# Fitting a minibinder to the helices and loops of a Leptospira redoxin

A phenylalanine sits on a loop of Leptospira redoxin, beside helices that offer methionine and isoleucine side chains, with charged residues scattered around them. This was the site for a 94-residue minibinder, edited by a script that always worked from the incumbent, the best design so far. Structures and outcomes here were all computed, not measured, with each effect resting on how a model rated the interface.

Target: MIRTGELAKDFRFGDLKGNSFMLSDLKGKKIMLSFFRNGACALCNLRIHELIRSFSELKDLIQILAIFESGKEDMLPFVGKQSPPFPLIPDPEAKIFDLYELESSPEKIKNSMNSEAVHEKIREAEQAGFPLRRQEGSNFDRLPAEFLIDENLVIRRVLYSELVGDHFSIEEIRKWISEKS

Starting binder: GEEELEEMLRMIAKLFAKHGLSAEEIRDIFEEFLKPGDPEEEEESAERIKRRLRKRGNSPAIDNFVDIFLFQFMYLKKHFDDEEIERLLRKAAR

The predicted pose of the binder on its target:
Amino acid sequence: MIRTGELAKDFRFGDLKGNSFMLSDLKGKKIMLSFFRNGACALCNLRIHELIRSFSELKDLIQILAIFESGKEDMLPFVGKQSPPFPLIPDPEAKIFDLYELESSPEKIKNSMNSEAVHEKIREAEQAGFPLRRQEGSNFDRLPAEFLIDENLVIRRVLYSELVGDHFSIEEIRKWISEKS
Amino acid sequence: GEEELEEMLRMIAKLFAKHGLSAEEIRDIFEEFLKPGDPEEEEESAERIKRRLRKRGNSPAIDNFVDIFLFQFMYLKKHFDDEEIERLLRKAAR
Repeated sequence: MIRTGELAKDFRFGDLKGNSFMLSDLKGKKIMLSFFRNGACALCNLRIHELIRSFSELKDLIQILAIFESGKEDMLPFVGKQSPPFPLIPDPEAKIFDLYELESSPEKIKNSMNSEAVHEKIREAEQAGFPLRRQEGSNFDRLPAEFLIDENLVIRRVLYSELVGDHFSIEEIRKWISEKS
Repeated sequence: GEEELEEMLRMIAKLFAKHGLSAEEIRDIFEEFLKPGDPEEEEESAERIKRRLRKRGNSPAIDNFVDIFLFQFMYLKKHFDDEEIERLLRKAAR
């Protein structure tokens, strides 16, 4: 598991718009590195929706990178339609997922489906226009994670999700952005 | 295994009953997902049963519990044999 105080592991990525970067090119900015499931995942789309709605508070203070275990063609008709003002990054072979030690766990997915908190998020997602959908060939057992990375590429906060839909709250992100590195 | 599958189905049926679904409504939901045909139409099955239950005057809260069962059904399809799932759902629907 990745720990606070470690340097963020560098990687090259491309986004849905065809831009290419190294993570290290973002040195000097606070970064939220968010790992999701597949591009059709209802709770993942709910999170992206939440980040879009909060973006005016965050836009000049943090770089959000949203990594999906899906190819571009599988993302465009779902999460891609939301057109977020931050990069959506396909990682269909899970190379960046593996670099950051993301978990796949049938047991934690089972716990998620039996969690009242997750049931509420399913309702919220449906109301926001993101119904449950199965994406053929996707890794159903993928758990998300989020990392808050400072201006020196040092990891300051780590959340490996125990349930689908676990994320840093907007309040937590806002508080962290206000901290000096 | 089959014991885990049966436990999961029992748990969601109890959840539906706790939130005001009748045994008839629970059976209707299970039977909707048991219809022969393309198993990749789970989302369509969920939408059909929601529409039918709304026509009967059921509250909007029932939609959420149909969606919870859809999530469980997706897990079942990932981790269990189609024949195991169909057998147990057919037993539960009787």

That phenylalanine is F140, and the binder's helix 4 lay across it, flanked by helices 1 and 3. Below, residues numbered above 100 belong to the target and the rest to the binder.

## The flanks and the middle of helix 4

The first step combined M11→D and E43→V. M11, on helix 1, had rested against N114, while E43, on helix 3, lay along R133 and hydrogen-bonded to the backbone of R134. My read on the pair was a probable gain in predicted affinity, and it became the incumbent.

D11 made no lasting contact, but V43 stayed against R133, whose hydrocarbon stem can suit a small nonpolar neighbor. Elsewhere, E40 formed a salt bridge with R133, P39 met E136, and N64 hydrogen-bonded to the backbone of H119. The binder may have seated better overall, though neither replacement could claim the credit alone.

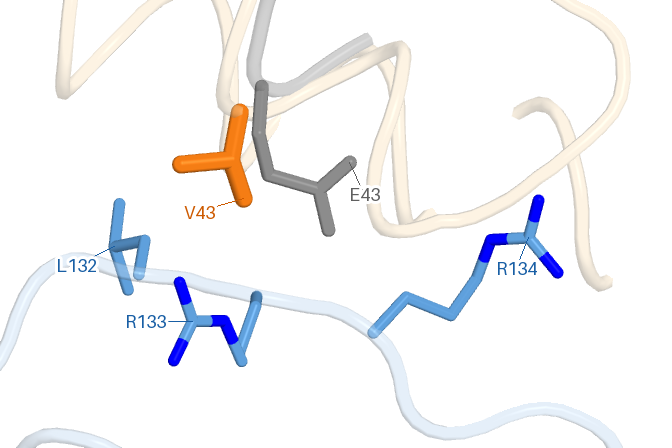
E43→V beside L132, R133 and R134, with the old side chain gray, the new one orange and target residues blue. Only one of the repeated predictions is pictured each time, with dashes for its possible hydrogen bonds; the discussion ignores those that don't recur across predictions.

Next came I68→Q, on helix 4, where isoleucine had leaned on H119. Incorporating it was predicted to reduce affinity sharply. The model could no longer place the binder reliably, perhaps because a flexible, polar glutamine covered the histidine ring less well.

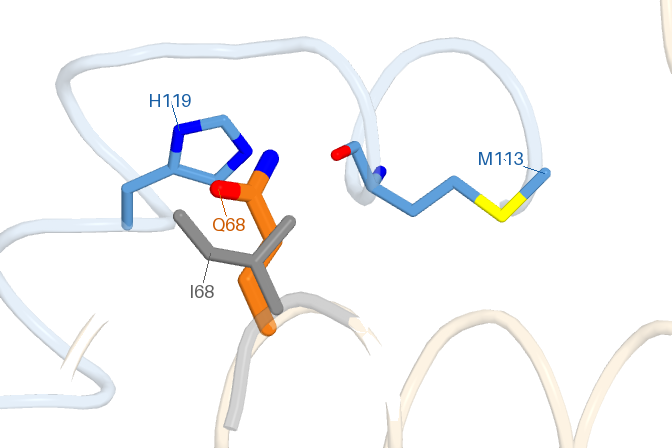
I68→Q near M113 and H119, overlaid on the earlier pose.

## Facing R134 and E126

E42→K arrived with D67→Q. E42, on helix 3, had formed a salt bridge with R134, and D67, on helix 4, touched I122 near the like-charged E126. With both in the binder, the prediction was for much poorer binding than the incumbent's. No dependable arrangement emerged. A lysine facing an arginine was a plausible liability, but the glutamine's share was unknown.

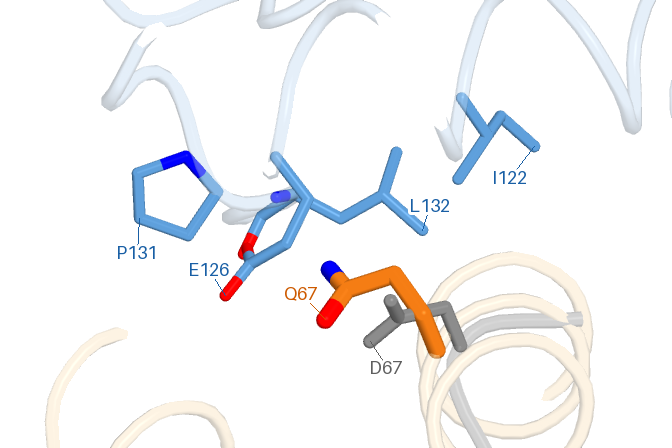
D67→Q among I122, E126, P131 and L132, overlaid on the earlier pose.

E42→L then changed only the partner of R134. Modelled with the target, this variant seemed a far weaker binder, and its position was uncertain. Leucine brought no repelling charge, so the lost attraction to R134 was the likeliest explanation.

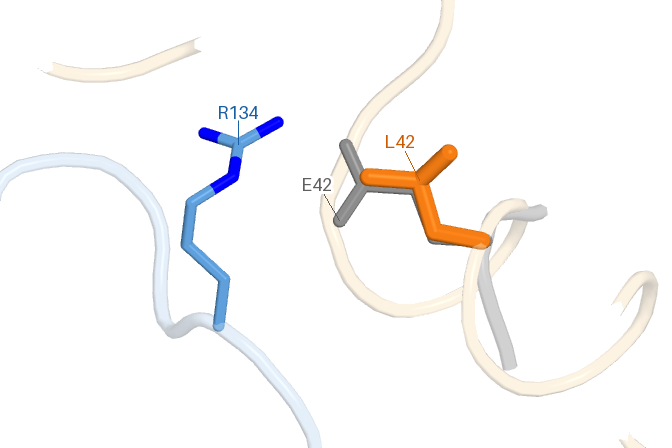
E42→L beside R134, overlaid on the earlier pose.

The following step paired E4→R with D67→N. E4, on helix 1, had lain against K110 in a salt bridge, and D67 still sat by I122 and E126. The variant was predicted to bind much less strongly than the incumbent.

N67 kept I122 and hydrogen-bonded to E126, seemingly a sensible exchange. However, R4 found no stable partner, V43 left R133, and N64 lost its bond to H119. Putting a positive charge opposite K110 may have outweighed any benefit at position 67.

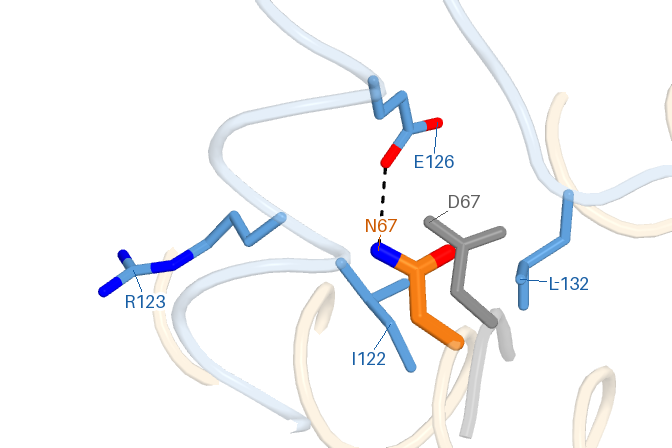
D67→N with I122, R123, E126 and L132.

E42→L returned alongside E47→D, altering both the partner of R134 and a helix 3 glutamate close to E126. I read the prediction as a probable large loss in affinity, and the complex had no trustworthy geometry. Since E42→L had done as much alone, this said little about the shorter acid at 47.

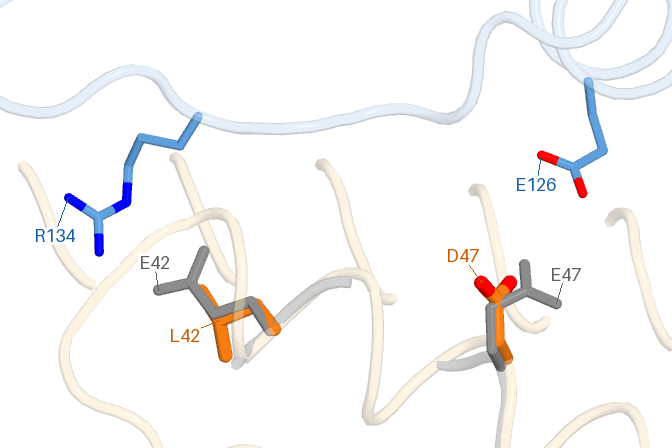
E47→D and E42→L with E126 and R134, overlaid on the earlier pose.

## Helix 1 and the length of helix 4

L5→Y changed a helix 1 leucine that only grazed K110. Introducing the tyrosine was expected to cut affinity steeply, and the model settled on no convincing placement. So marginal a contact did not explain the result, though the ring may have crowded the binder's own helices.

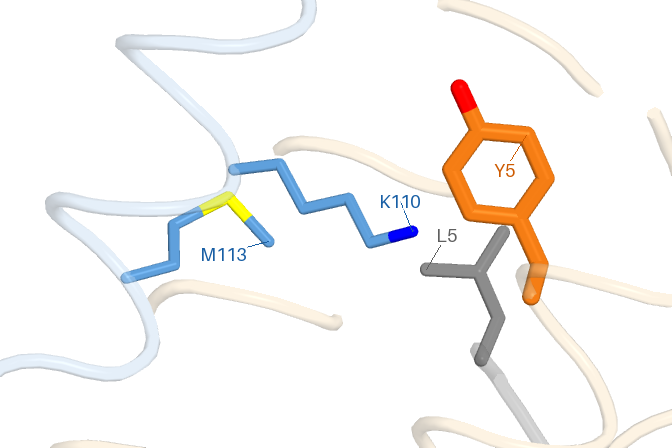
L5→Y near K110 and M113.

N64→Y and H79→N altered opposite ends of helix 4's contact face. N64 had bonded to the backbone of H119, while H79 rested on P106 and hydrogen-bonded to D141. Together they made a likely far poorer binder, by prediction, with no well-defined docking. Tyrosine may have been too bulky, or asparagine too short to reach D141; the step could not separate these.

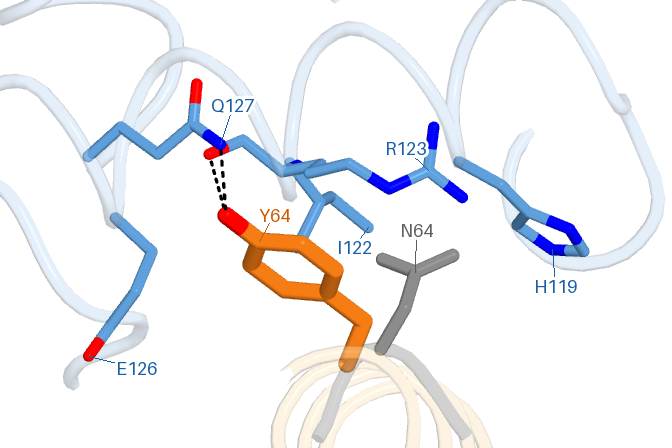
N64→Y among H119, I122, R123, E126 and Q127.

D67→F came with M74→L. D67 bordered I122 and E126, and M74 nestled among L132, R133, R134 and F140. In the modelled complex, the variant appeared much weaker and could not be positioned with confidence. Branched leucine may have fitted the loop less well than pliable methionine, or the new ring may have crowded E126.

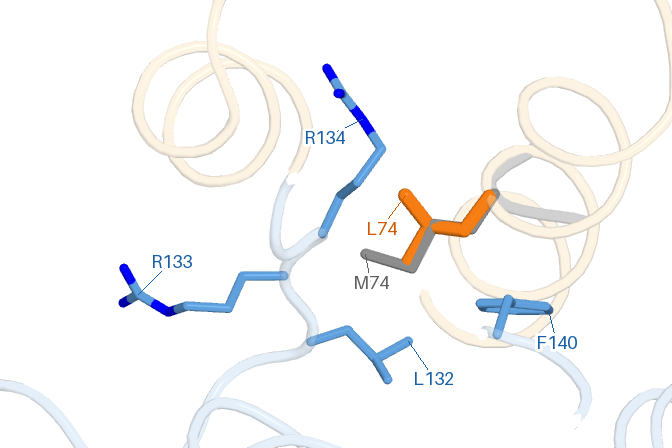
M74→L with L132, R133, R134 and F140.

## Around L132 and M113

V43→A and L70→K replaced the valine against R133 and a helix 4 leucine against L132. Computed binding was weaker than the incumbent's.

K70 kept touching L132, hydrogen-bonded to its backbone and formed a salt bridge with E126. N64 met R123 and D67 met E126. But A43 fell away from R133, and the links from P39 to E136, E40 to R133 and N64 to H119 disappeared. Shrinking the valine may have loosened that flank by more than the lysine could repay.

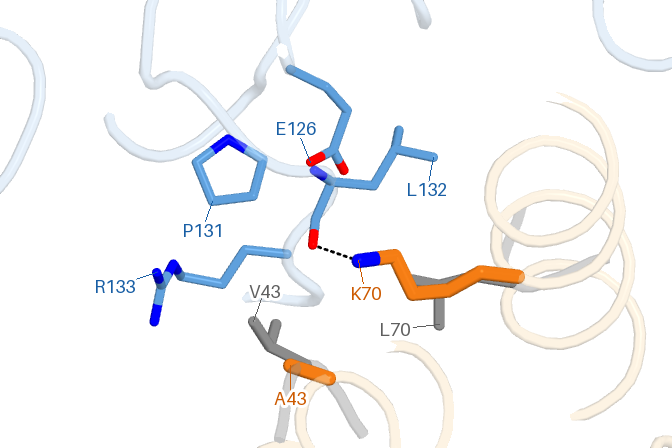
L70→K and V43→A with E126, P131, L132 and R133.

M8→Y swapped the helix 1 methionine that lay against M113. My reading was a probable steep drop in predicted affinity, with the binder's placement left in doubt. A rigid ring presumably could not mold itself to M113 as methionine had.

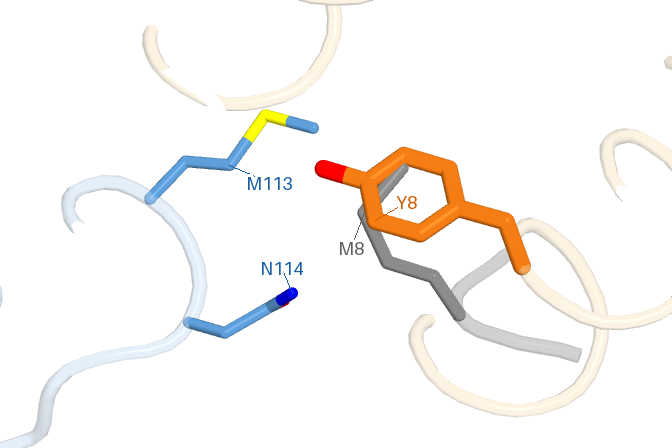
M8→Y near M113 and N114, overlaid on the earlier pose.

L9→I was then combined with L70→K. L9, on helix 1, had no consistent target contact, and L70 touched L132. Incorporating both was predicted to boost affinity, and the variant became the incumbent.

I9 also stayed clear of the target. K70 again reached E126 and both touched and hydrogen-bonded to L132, while D67 shifted from I122 toward E126. Lysine suited this spot chemically, with a greasy stem for leucine and a charged tip for glutamate. Its mixed showing suggested that keeping V43 mattered, although I9 could have helped from within the binder.

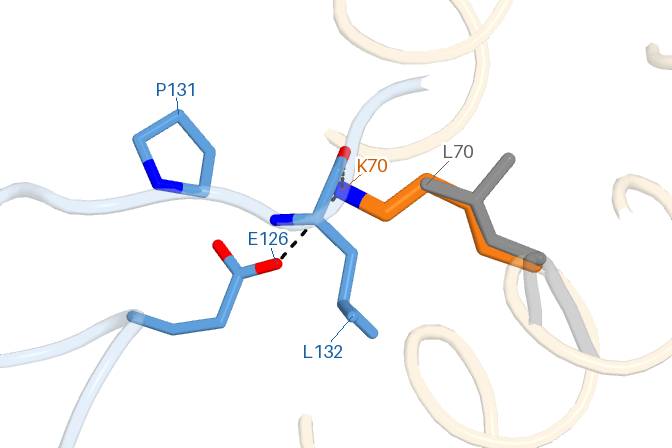
L70→K with E126, P131 and L132.

## The edges of helix 4 and the F140 patch

K77→V changed a helix 4 lysine that lay against R134 despite their like charges. The modelled variant looked likely to be a far poorer binder than the incumbent.

V77 only brushed R134, and the binder shifted. K78 gained a salt bridge with D141 and D67 regained I122, but the bridges from E4 to K110, E40 to R133 and E42 to R134 all broke. Valine favors helices less than lysine does, which may have unsettled helix 4.

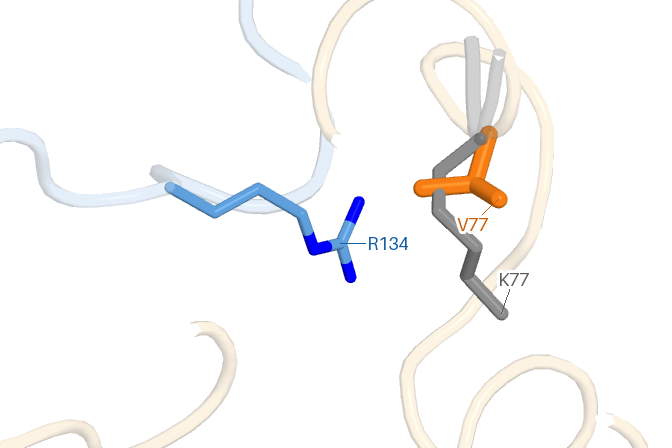
K77→V beside R134.

E47→R and D67→P removed acids that both sat near E126, with D67 directly against it. Modelled on the target, the variant seemed a weaker binder.

R47 merely skimmed P131 and formed no bridge to E126. P67 still touched E126, but K70 lost its salt bridge and M74 slipped off L132 and R133. Proline may have distorted helix 4, though its effect was not isolated.

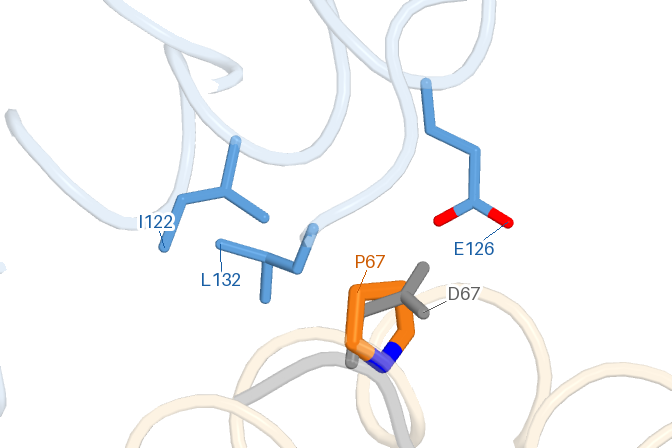
D67→P with I122, E126 and L132.

Y75→F removed the hydroxyl from a helix 4 tyrosine that hydrogen-bonded to the backbone of P106 and sat among I109, K110, M113 and F140. This variant was computed to bind more strongly and took over as the incumbent.

F75 kept the ring's contacts without the hydrogen bond. Q72 gained a bond to the backbone of M113, E40 left R133 for the vicinity of E136, and K77 parted from R134. In this largely nonpolar patch, burying the hydroxyl may have cost more than its bond returned.

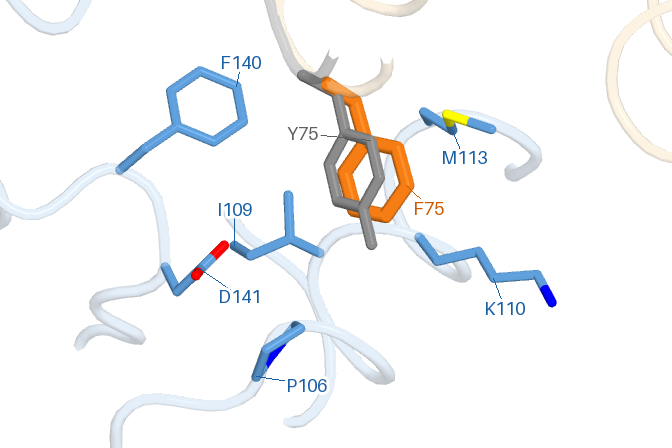
Y75→F with P106, I109, K110, M113, F140 and D141.

## What the target wants

That design was the best overall, carrying L9→I, M11→D, E43→V, L70→K and Y75→F. Its modelled interface was confident, and its predicted binding far better than the starting design's.

Final binder: GEEELEEMIRDIAKLFAKHGLSAEEIRDIFEEFLKPGDPEEEVESAERIKRRLRKRGNSPAIDNFVDIFKFQFMFLKKHFDDEEIERLLRKAAR

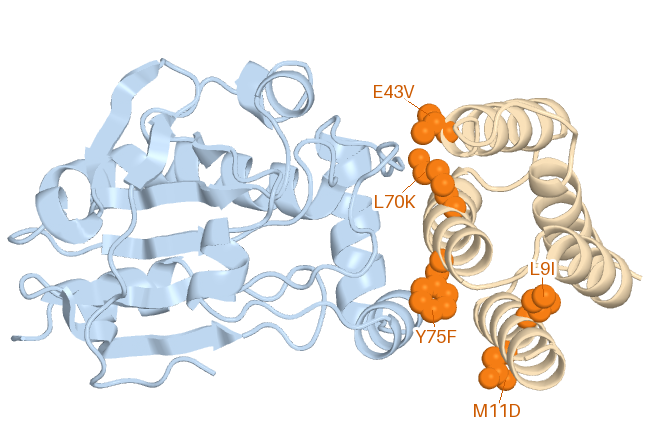
The final complex, with the target pale blue, the binder pale orange and side chains that differ from the start as orange spheres.

The predictions favored a nonpolar center on helix 4: phenylalanine at 75 and the untested F71 over I109, M113 and F140, with isoleucine at 68 against H119. On helix 1, they favored flexible methionine at 8 against M113.

Around that center, they favored complementary charge, most clearly glutamate at 42 facing R134. Glutamate at 4 facing K110, lysine at 70 between E126 and L132, and valine at 43 against R133 had support only from paired replacements, as did keeping N64, M74 and H79.

The changes to avoid, on these predictions, were tyrosine at 5 or 8, glutamine at 68, valine at 77 and loss of the acid at 42. Easing a like-charge pairing was no guarantee either: every variant that replaced D67 or K77 was predicted to bind less well, although D67 was never changed alone.